Mutating a nanobody against a Pseudonocardia PASTA domain-containing protein

The target is a PASTA domain-containing protein from Pseudonocardia: MPRRRIALALLAVAGIAGCASSGPTWTMPDVVGQNLQAAQDAVQQPTGFEVRVTTRDLSGADRTQVEDVEWRVCTQTPEPGAEITRESMVDLGVVRQAEDC

The starting nanobody, numbered sequentially along its chain, is: QVQLVESGGGLVQAGGSLRLSCAASGFISSYSLMGWYRQAPGKEREFVAAIRSNGDRTYYADSVKGRFTISRDNAKNTVYLQMNSLKPEDTAVYYCAVLELDGPGQSPKLGYWGQGTQVTVSS

Predicted complex (target, then binder):
């Protein structure tokens, strides 16, 4: 009778592990609310500039972020605490400092 | 088409100093950074320091802050790494690198590497 509990162990192991890549991993910082320069530095300094960061103007006007300090981060992908690697792409949704998210 | 040549590596006692140089040939955009990475045998490559091509911003790994200083001479297209208070843990092959940007508002990515120069710190 004590054998009913064997089937509930590890089910979704294959769904968690994508193709394992060799190399370092890092933890995604919480950068929402920071100016874009501070946010990029928070990602890039610990990762040695090995993780690609892209930015997106949330207004839909496709304005280019020429001076990072003039922009504020409203959204981030991946979320704080997520694992990132050299293959990760960090996306920061931004508005100008005076604009609402 | 950027070529990077490192120099200045060698053997030094703990507490000593070395200065590494990296001469670049070819075009490096004003949006790019130049920097240093290191790799010890059996370890992952580690970021050390970077400097923007316009010279205004520098970046350091926590393990080297206060001991290492990155600088550049744009007239010579050369980046330097002054390494002070060296520790045995600093022993590695040091690589110069160019971190290329795709354009304004984009983060850099690693683009070009040098051949490396050995730094050995004896206790």
């Amino acid at each position: 009778m004590p054998r009913r509990r064997i089937a509930l162990a590890l089910l979704a192991v294959a769904g968690i592990a994508g193709c394992a890549s060799s190399g370092p991993t890092w933890t995604m910082p919480d950068v929402v609310g920071q100016n874009l320069q501070a946010a990029q530095d928070a990602v890039q300094q610990p990762t040695g500039f090995e993780v690609r960061v892209t930015t997106r103007d949330l207004s839909g006007a496709d304005r280019t972020q020429v001076e990072d300090v003039e922009w504020r981060v409203c959204t981030q992908t991946p979320e704080p605490g997520a694992e990132i690697t050299r293959e990760s792409m960090v996306d920061l949704g931004v508005v100008r400092q005076a604009e609402d998210c | 088409q950027v070529q990077l040549v490192e120099s200045g590596g060698g053997l030094v006692q703990a507490g000593g100093s070395l200065r590494l140089s990296c001469a670049a040939s070819g075009f490096i955009s004003s949006y790019s950074l130049m920097g240093w990475y290191r790799q010890a045998p059996g370890k992952e490559r580690e970021f050390v320091a970077a400097i923007r091509s316009n010279g205004d911003r520098t970046y350091y790994a926590d393990s080297v802050k206060g001991r290492f200083t990155i600088s550049r001479d744009n007239a010579k297209n050369t980046v330097y790494l002054q390494m002070n208070s060296l520790k045995p843990e600093d022993t590695a092959v040091y690589y110069c690198a160019v971190l290329e940007l795709d354009g304004p508002g984009q983060s850099p990515k690693l683009g070009y590497w040098g051949q490396g120069t050995q730094v050995t710190v004896s206790s």

All structures and outcomes here are a model's predictions, plausible but never measured.

1. We begin with A50S in the binder's CDR2 and D102E, Q106N and K109W in CDR3. Ala50 grazes target Phe49, Asp102 forms a salt bridge with target Arg52, Gln106 brushes target Gln40 and residues 53 to 55, and Lys109 has no steady partner. The candidate is predicted to be deleterious. The model cannot place it reliably, so contacts offer no explanation, and the starting design remains the parent.

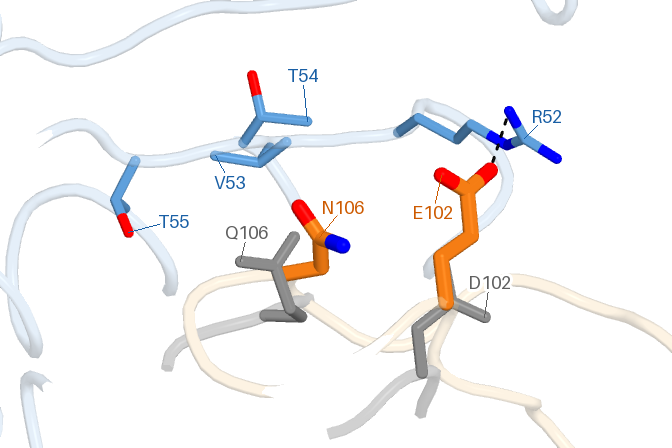
Q106N and D102E near target Arg52 to Thr55, with old side chains gray, new ones orange and target residues blue. Only one of the repeated predictions is pictured each time, with dashes for its possible hydrogen bonds; the text counts only contacts that most of the models share.

2. Next come L99I, L101F, Q106R and P108L, all in CDR3. Leu99 and Pro108 rest on target Phe49, Leu101 is free of the target, and Gln106 only skims it. The combination is predicted to be beneficial and becomes the parent. Ile99 stays on Phe49, while Phe101 and Leu108 make no lasting contact and binder Pro104 leaves target Thr64. Arg106 hydrogen-bonds to target Gln40 and forms a salt bridge with target Asp68. Its reach and positive charge probably account for the gain, although four mutations arrive together.

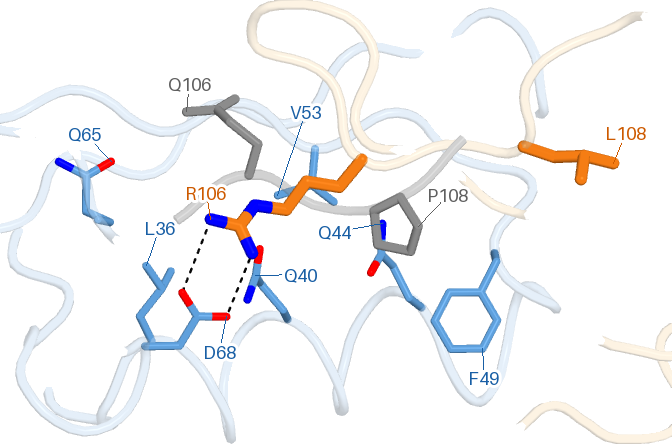
Q106R and P108L among target Gln40, Phe49 and Asp68, with the old binder overlaid on the new pose.

3. Now take I99L, D102L, P104D and R106Q. Ile99 lies on target Phe49, Asp102 pairs with target Arg52, Pro104 is unengaged, and Arg106 holds target Gln40 and Asp68. The predicted effect is deleterious. Leu99 keeps Phe49 and binder Leu108 joins it, but Asp104 finds no partner, and Leu102 and Gln106 make only glancing contacts. Losing two salt bridges is the likely cost.

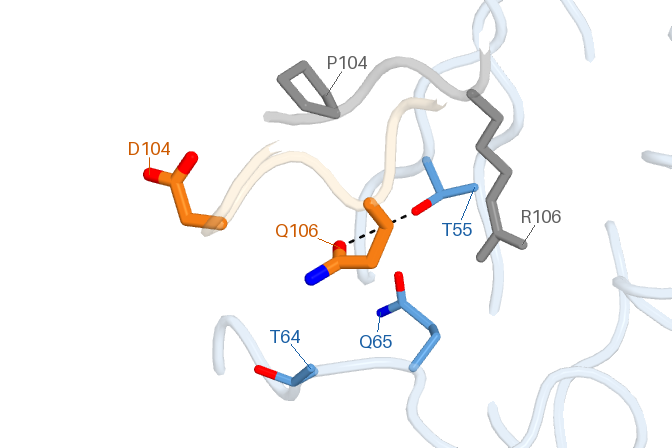
R106Q and P104D near target Thr55, Thr64 and Gln65, with the old binder overlaid.

4. This candidate combines Y31M in CDR1, Y59I in CDR2, P104Q and S107N. In the parent, Tyr31 leans on target Val66, Ser107 on target Arg52, and Pro104 on nothing. Tyr59 hydrogen-bonds to target Asp41 and lies against Gln45 and Phe49. Together the mutations are predicted to be deleterious. The pose shifts, Gln104 stays free, and Asn107 gains a hydrogen bond to the target's Val53 backbone. However, Met31 loses Val66 and Ile59, lacking a hydroxyl, loses Asp41, which may outweigh that gain.

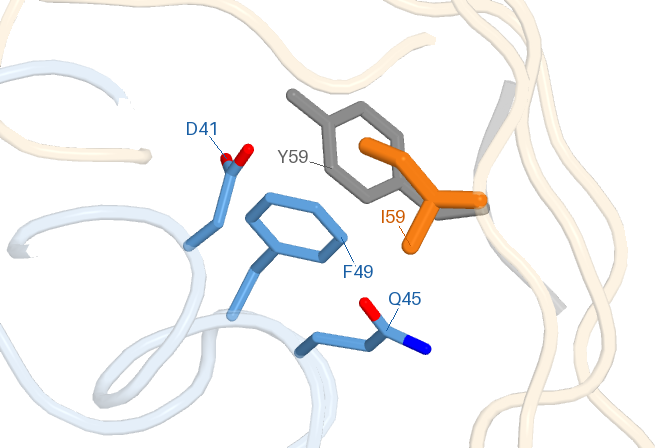
Y59I beside target Asp41, Gln45 and Phe49.

5. Consider R57N and G105Y. Arg57, in CDR2, lies on target Gln37 and forms a salt bridge with Asp41, while Gly105 just reaches target Thr54. The prediction for this pair is deleterious. Tyr105 settles on target Arg52 and Thr54, but Asn57 loses touch with the target and binder Tyr31 leaves Val66. The added packing apparently cannot replace those contacts.

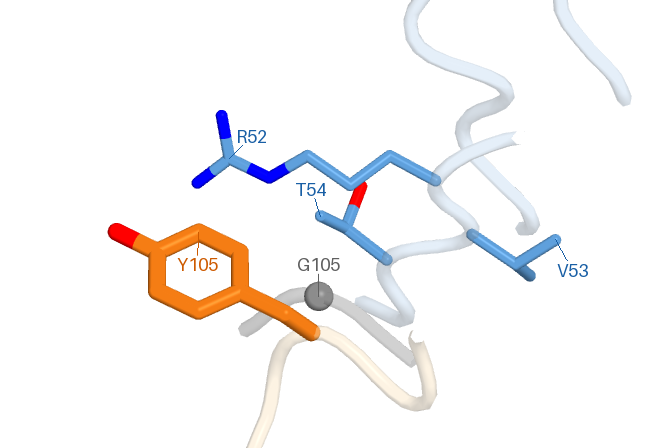
G105Y beside target Arg52, Val53 and Thr54.

6. Here R57N is paired with Y59I, replacing two binder residues that both hold Asp41 on a target helix. This is predicted to be strongly deleterious, and no reliable pose emerges. Each mutation has appeared in a milder setback, which suggests that Asp41 is an anchor and that removing both partners costs more than removing one.

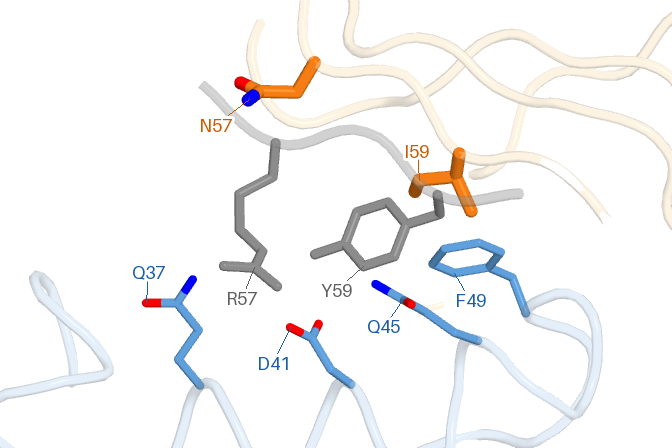
Y59I and R57N with target Gln37, Asp41, Gln45 and Phe49.

7. We return to CDR3 with I99L, P104Y, S107R and G111I. Ile99 contacts target Phe49 and Ser107 target Arg52, while Pro104 and Gly111 have no steady partners. The result is predicted to be beneficial, and all four carry forward. In a shifted pose, Tyr104 covers target Thr64 and Val66, and Arg107 lies on target Thr54 and Met89. Leu99 loosens, Ile111 stays free, and binder Tyr31 and Glu44 lose contacts. But binder Phe101, Gly105 and Arg106 now engage target Phe49, Gln44 and Val53, respectively. The gain plausibly comes from the whole loop seating better.

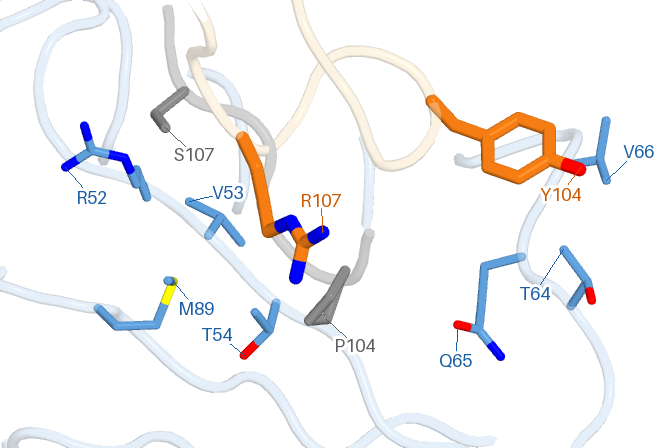
S107R and P104Y with target Thr54, Thr64, Val66 and Met89.

8. The next set is Y31F, L99G, R106Q and R107S. Tyr31 grazes target Val66, Leu99 grazes target Gly48 and Phe49, and Arg107 rests on target Thr54 and Met89. Arg106 now spans target Gln40, Gln44, Val53, Thr55, Gln65 and Asp68. A strongly deleterious effect is predicted. Phe31 and Gly99 lose contact, Ser107 keeps only Thr54, and binder Phe101 and Gly105 let go. Gln106 still hydrogen-bonds to Gln65 and Asp68, but a shorter, neutral side chain seems unable to sustain arginine's network.

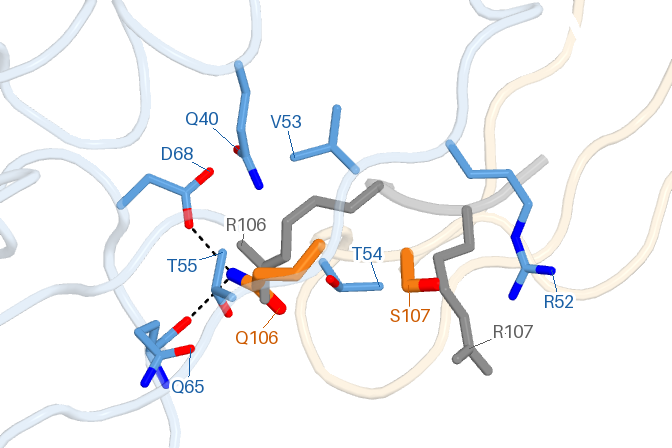
R106Q and R107S with target Gln40, Thr54, Gln65 and Asp68.

9. Now R57S and Y59I accompany G105L and L108F. Arg57 and Tyr59 share target Asp41, while the backbones of Gly105 and Leu108 hydrogen-bond to target Gln44 and Arg52, respectively. This candidate is predicted to be strongly deleterious and has no dependable pose. Once again Asp41 is denied both partners, a likely cause, though the CDR3 mutations may contribute.

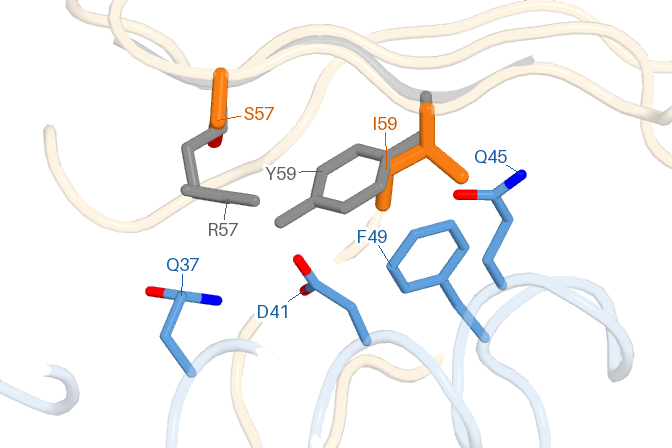
Y59I and R57S near target Gln37, Asp41, Gln45 and Phe49, with the candidate laid onto the parent's pose.

10. We turn to S53W and R107Q. Ser53, in CDR2, has no regular target contact, and Arg107 lies on target Thr54 and Met89. The pair is predicted to be beneficial, giving us a new parent. Trp53 also stays clear of the target, while Gln107 packs against target Arg52 and hydrogen-bonds to the Val53 backbone. A neutral amide may suit this strand, with its nearby positive charge. Yet Asn107 makes similar contacts in candidate 4 without an overall gain, and an indirect role for Trp53 remains possible.

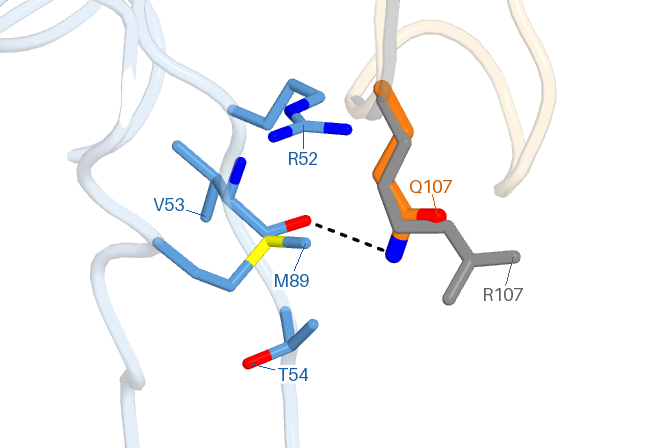
R107Q with target Arg52, Val53, Thr54 and Met89.

11. What about Y59W, G105L, R106S and L108F? Tyr59 holds target Asp41, Gly105 bonds to target Gln44, Arg106 has its broad network, and Leu108 skims target Phe49, Glu50 and Arg52. The predicted outcome is strongly deleterious. Trp59 preserves the Asp41 hydrogen bond and Phe108 gains Phe49, but the pose moves. Leu105 loses Gln44, Ser106 reaches only target Thr55, and binder Phe101 and Tyr104 lose their packing. The damage therefore seems centred on CDR3.

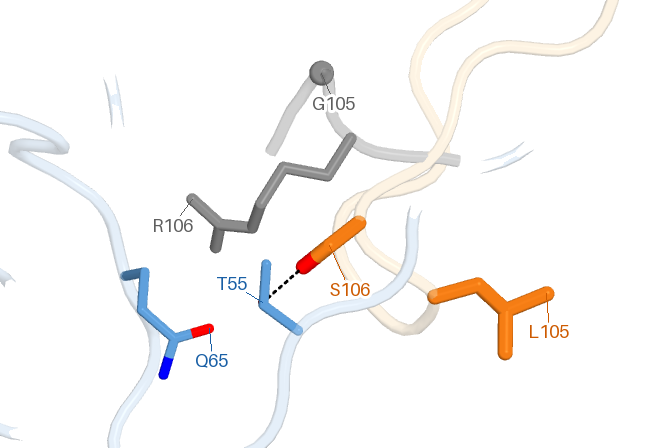
R106S and G105L near target Thr55 and Gln65, with the old binder overlaid.

12. Next we have R57K, F101E, Y104T and G105K. Arg57 contacts target Gln37 and Asp41, Phe101 target Phe49, Tyr104 target Thr64 and Val66, and Gly105 target Gln44. These mutations are predicted to be strongly deleterious. Lys57 retains the Asp41 salt bridge and Lys105 makes one with target Asp68. Glu101 and Thr104 touch nothing steadily, however, and binder Arg106 and Gln107 each lose a hydrogen bond. The extra charge pair seems a poor exchange for aromatic packing and a well-seated loop.

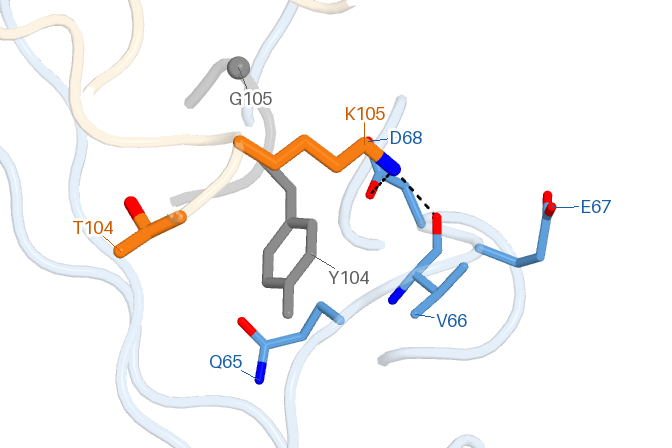
G105K and Y104T near target Gln65 to Asp68, with the old binder overlaid.

13. Take Y104D with Q107S. Tyr104 covers target Thr64 and Val66, and Gln107 engages target Arg52 and the Val53 backbone. The model predicts a strongly deleterious effect. Ser107 stays against Arg52 and hydrogen-bonds to it instead of Val53, while Asp104 makes no stable contact and binder Gly105 releases target Gln44. A short, charged side chain probably cannot cover the partly nonpolar patch that the ring occupies.

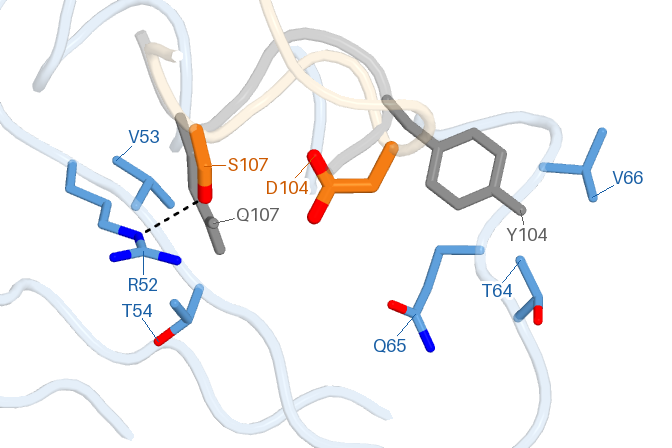
Q107S and Y104D with target Arg52, Val53, Thr64 and Val66.

14. This candidate carries Y31T, Y59F, Y104W and R106N. Tyr31 brushes target Val66, Tyr59 bonds to target Asp41, Tyr104 sits on target Thr64 and Val66, and Arg106 reaches across to target Asp68. It is predicted to be strongly deleterious. Trp104 preserves the packing, but Thr31 loses contact, Phe59 loses Asp41, and Asn106 keeps only target Gln40. Binder Phe101, Gly105 and Gln107 also shed contacts. Keeping rings is apparently insufficient when the polar anchors go.

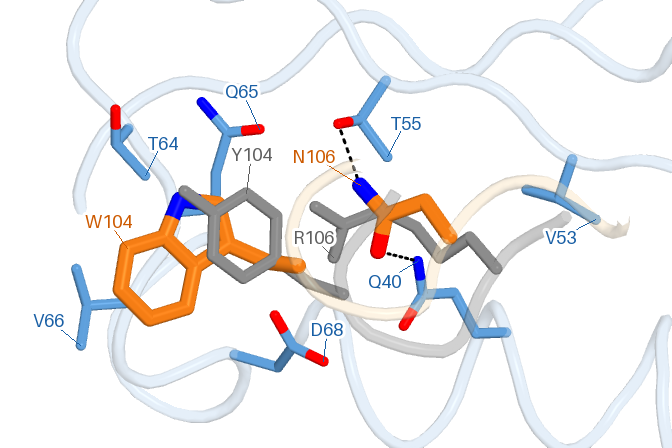
R106N and Y104W with target Gln40, Thr64, Val66 and Asp68.

15. Now come Y31A, Y59L, F101M and Y104F. Tyr31 and Tyr104 meet target Val66, the latter also Thr64. Tyr59 and Phe101 share target Phe49, with Tyr59 also holding Asp41 and Gln45. Strongly deleterious is the prediction here. Phe104 packs as tyrosine does, but Ala31 loses contact, Leu59 keeps only Gln45, and Met101 barely reaches the target. The lost Asp41 bond and thinner cover on Phe49 are the likely causes.

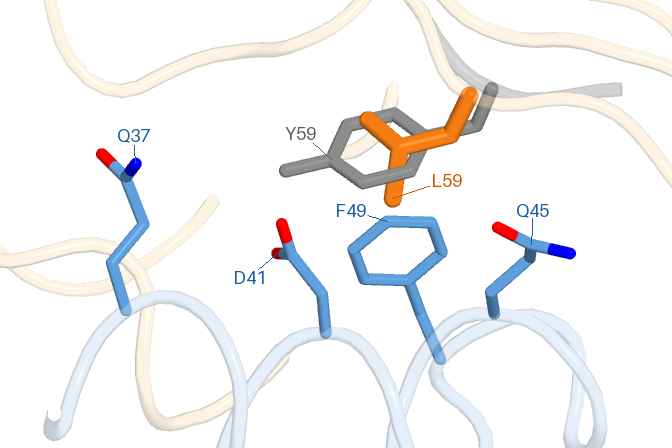
Y59L with target Gln37, Asp41, Gln45 and Phe49.

16. Consider Y59K with Q107R. Tyr59 contacts target Asp41, Gln45 and Phe49, and Gln107 contacts target Arg52 and Val53. The pair is predicted to be strongly deleterious, leaving the pose uncertain. Because an earlier parent accommodates Arg107, suspicion falls on Lys59. It could in principle pair with Asp41, but it offers no ring for packing.

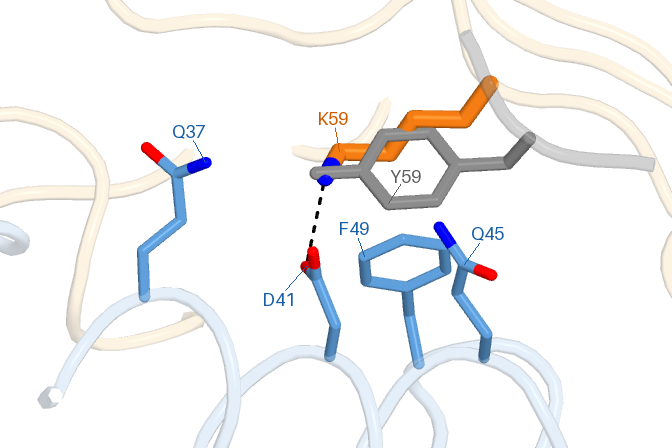
Y59K with target Gln37, Asp41, Gln45 and Phe49.

17. Here the mutations are L33I in CDR1, Y59E, Y104D and R106F. Leu33 rests on target Phe49, Tyr59 bonds to target Asp41, Tyr104 covers target Thr64 and Val66, and Arg106 pairs with target Asp68. Their predicted effect is strongly deleterious, with no trustworthy pose. Glu59 might repel Asp41 and Phe106 cannot form a salt bridge, but the individual effects cannot be separated.

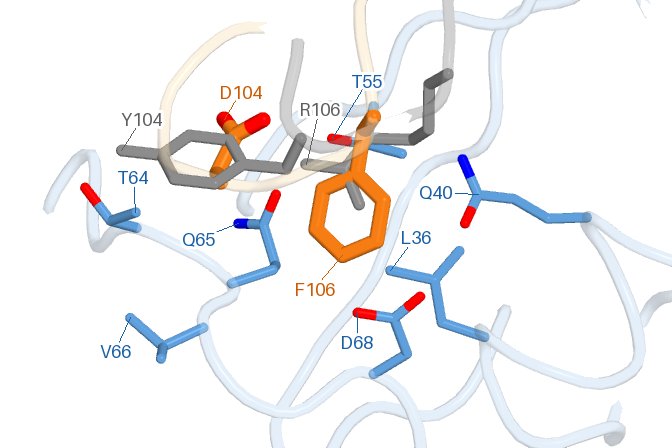
R106F and Y104D with target Gln40, Thr64, Val66 and Asp68.

The best design is candidate 10, predicted to be far better than the start, with a confidently modelled interface. It carries S53W, L101F, P104Y, Q106R, S107Q, P108L and G111I, and its sequence is: QVQLVESGGGLVQAGGSLRLSCAASGFISSYSLMGWYRQAPGKEREFVAAIRWNGDRTYYADSVKGRFTISRDNAKNTVYLQMNSLKPEDTAVYYCAVLEFDGYGRQLKLIYWGQGTQVTVSS

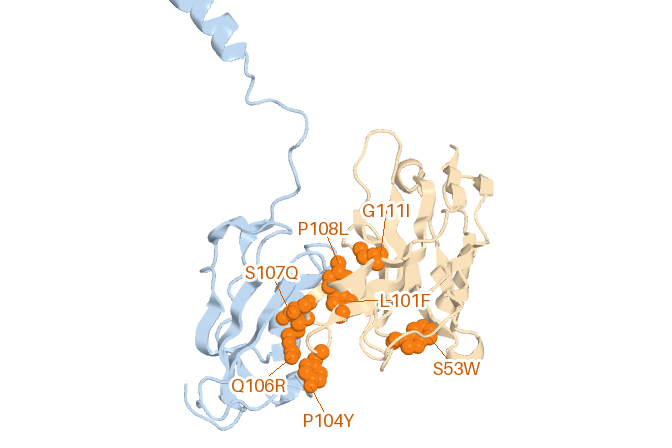
The final complex, with the target pale blue, the binder pale orange and side chains that differ from the start as orange spheres.

So what does this target want? The predictions favor two polar anchors. At target Asp41, they favor a positive charge from binder Arg57 and a ring that donates a hydrogen bond, as Tyr59 does. Between target Gln40 and Asp68, they favor the long, charged Arg106, whose backbone also pairs with the target strand at Val53.

Around these anchors, they favor nonpolar cover for target Phe49, supplied by binder Leu33, Phe47, Tyr59, Leu99 and Phe101, and an aromatic residue at binder position 104 over target Thr64 and Val66. Glycine at 105 and glutamine at 107 accompany the best fit. Framework Tyr37 and Tyr60 add hydrogen bonds to target Gly48 and Gln45, though neither is varied.

The predictions argue against removing both partners of Asp41, replacing Arg106, putting small or acidic residues at 104, or enlarging Gly105. Since every candidate changes several positions, these are recurring patterns rather than isolated effects.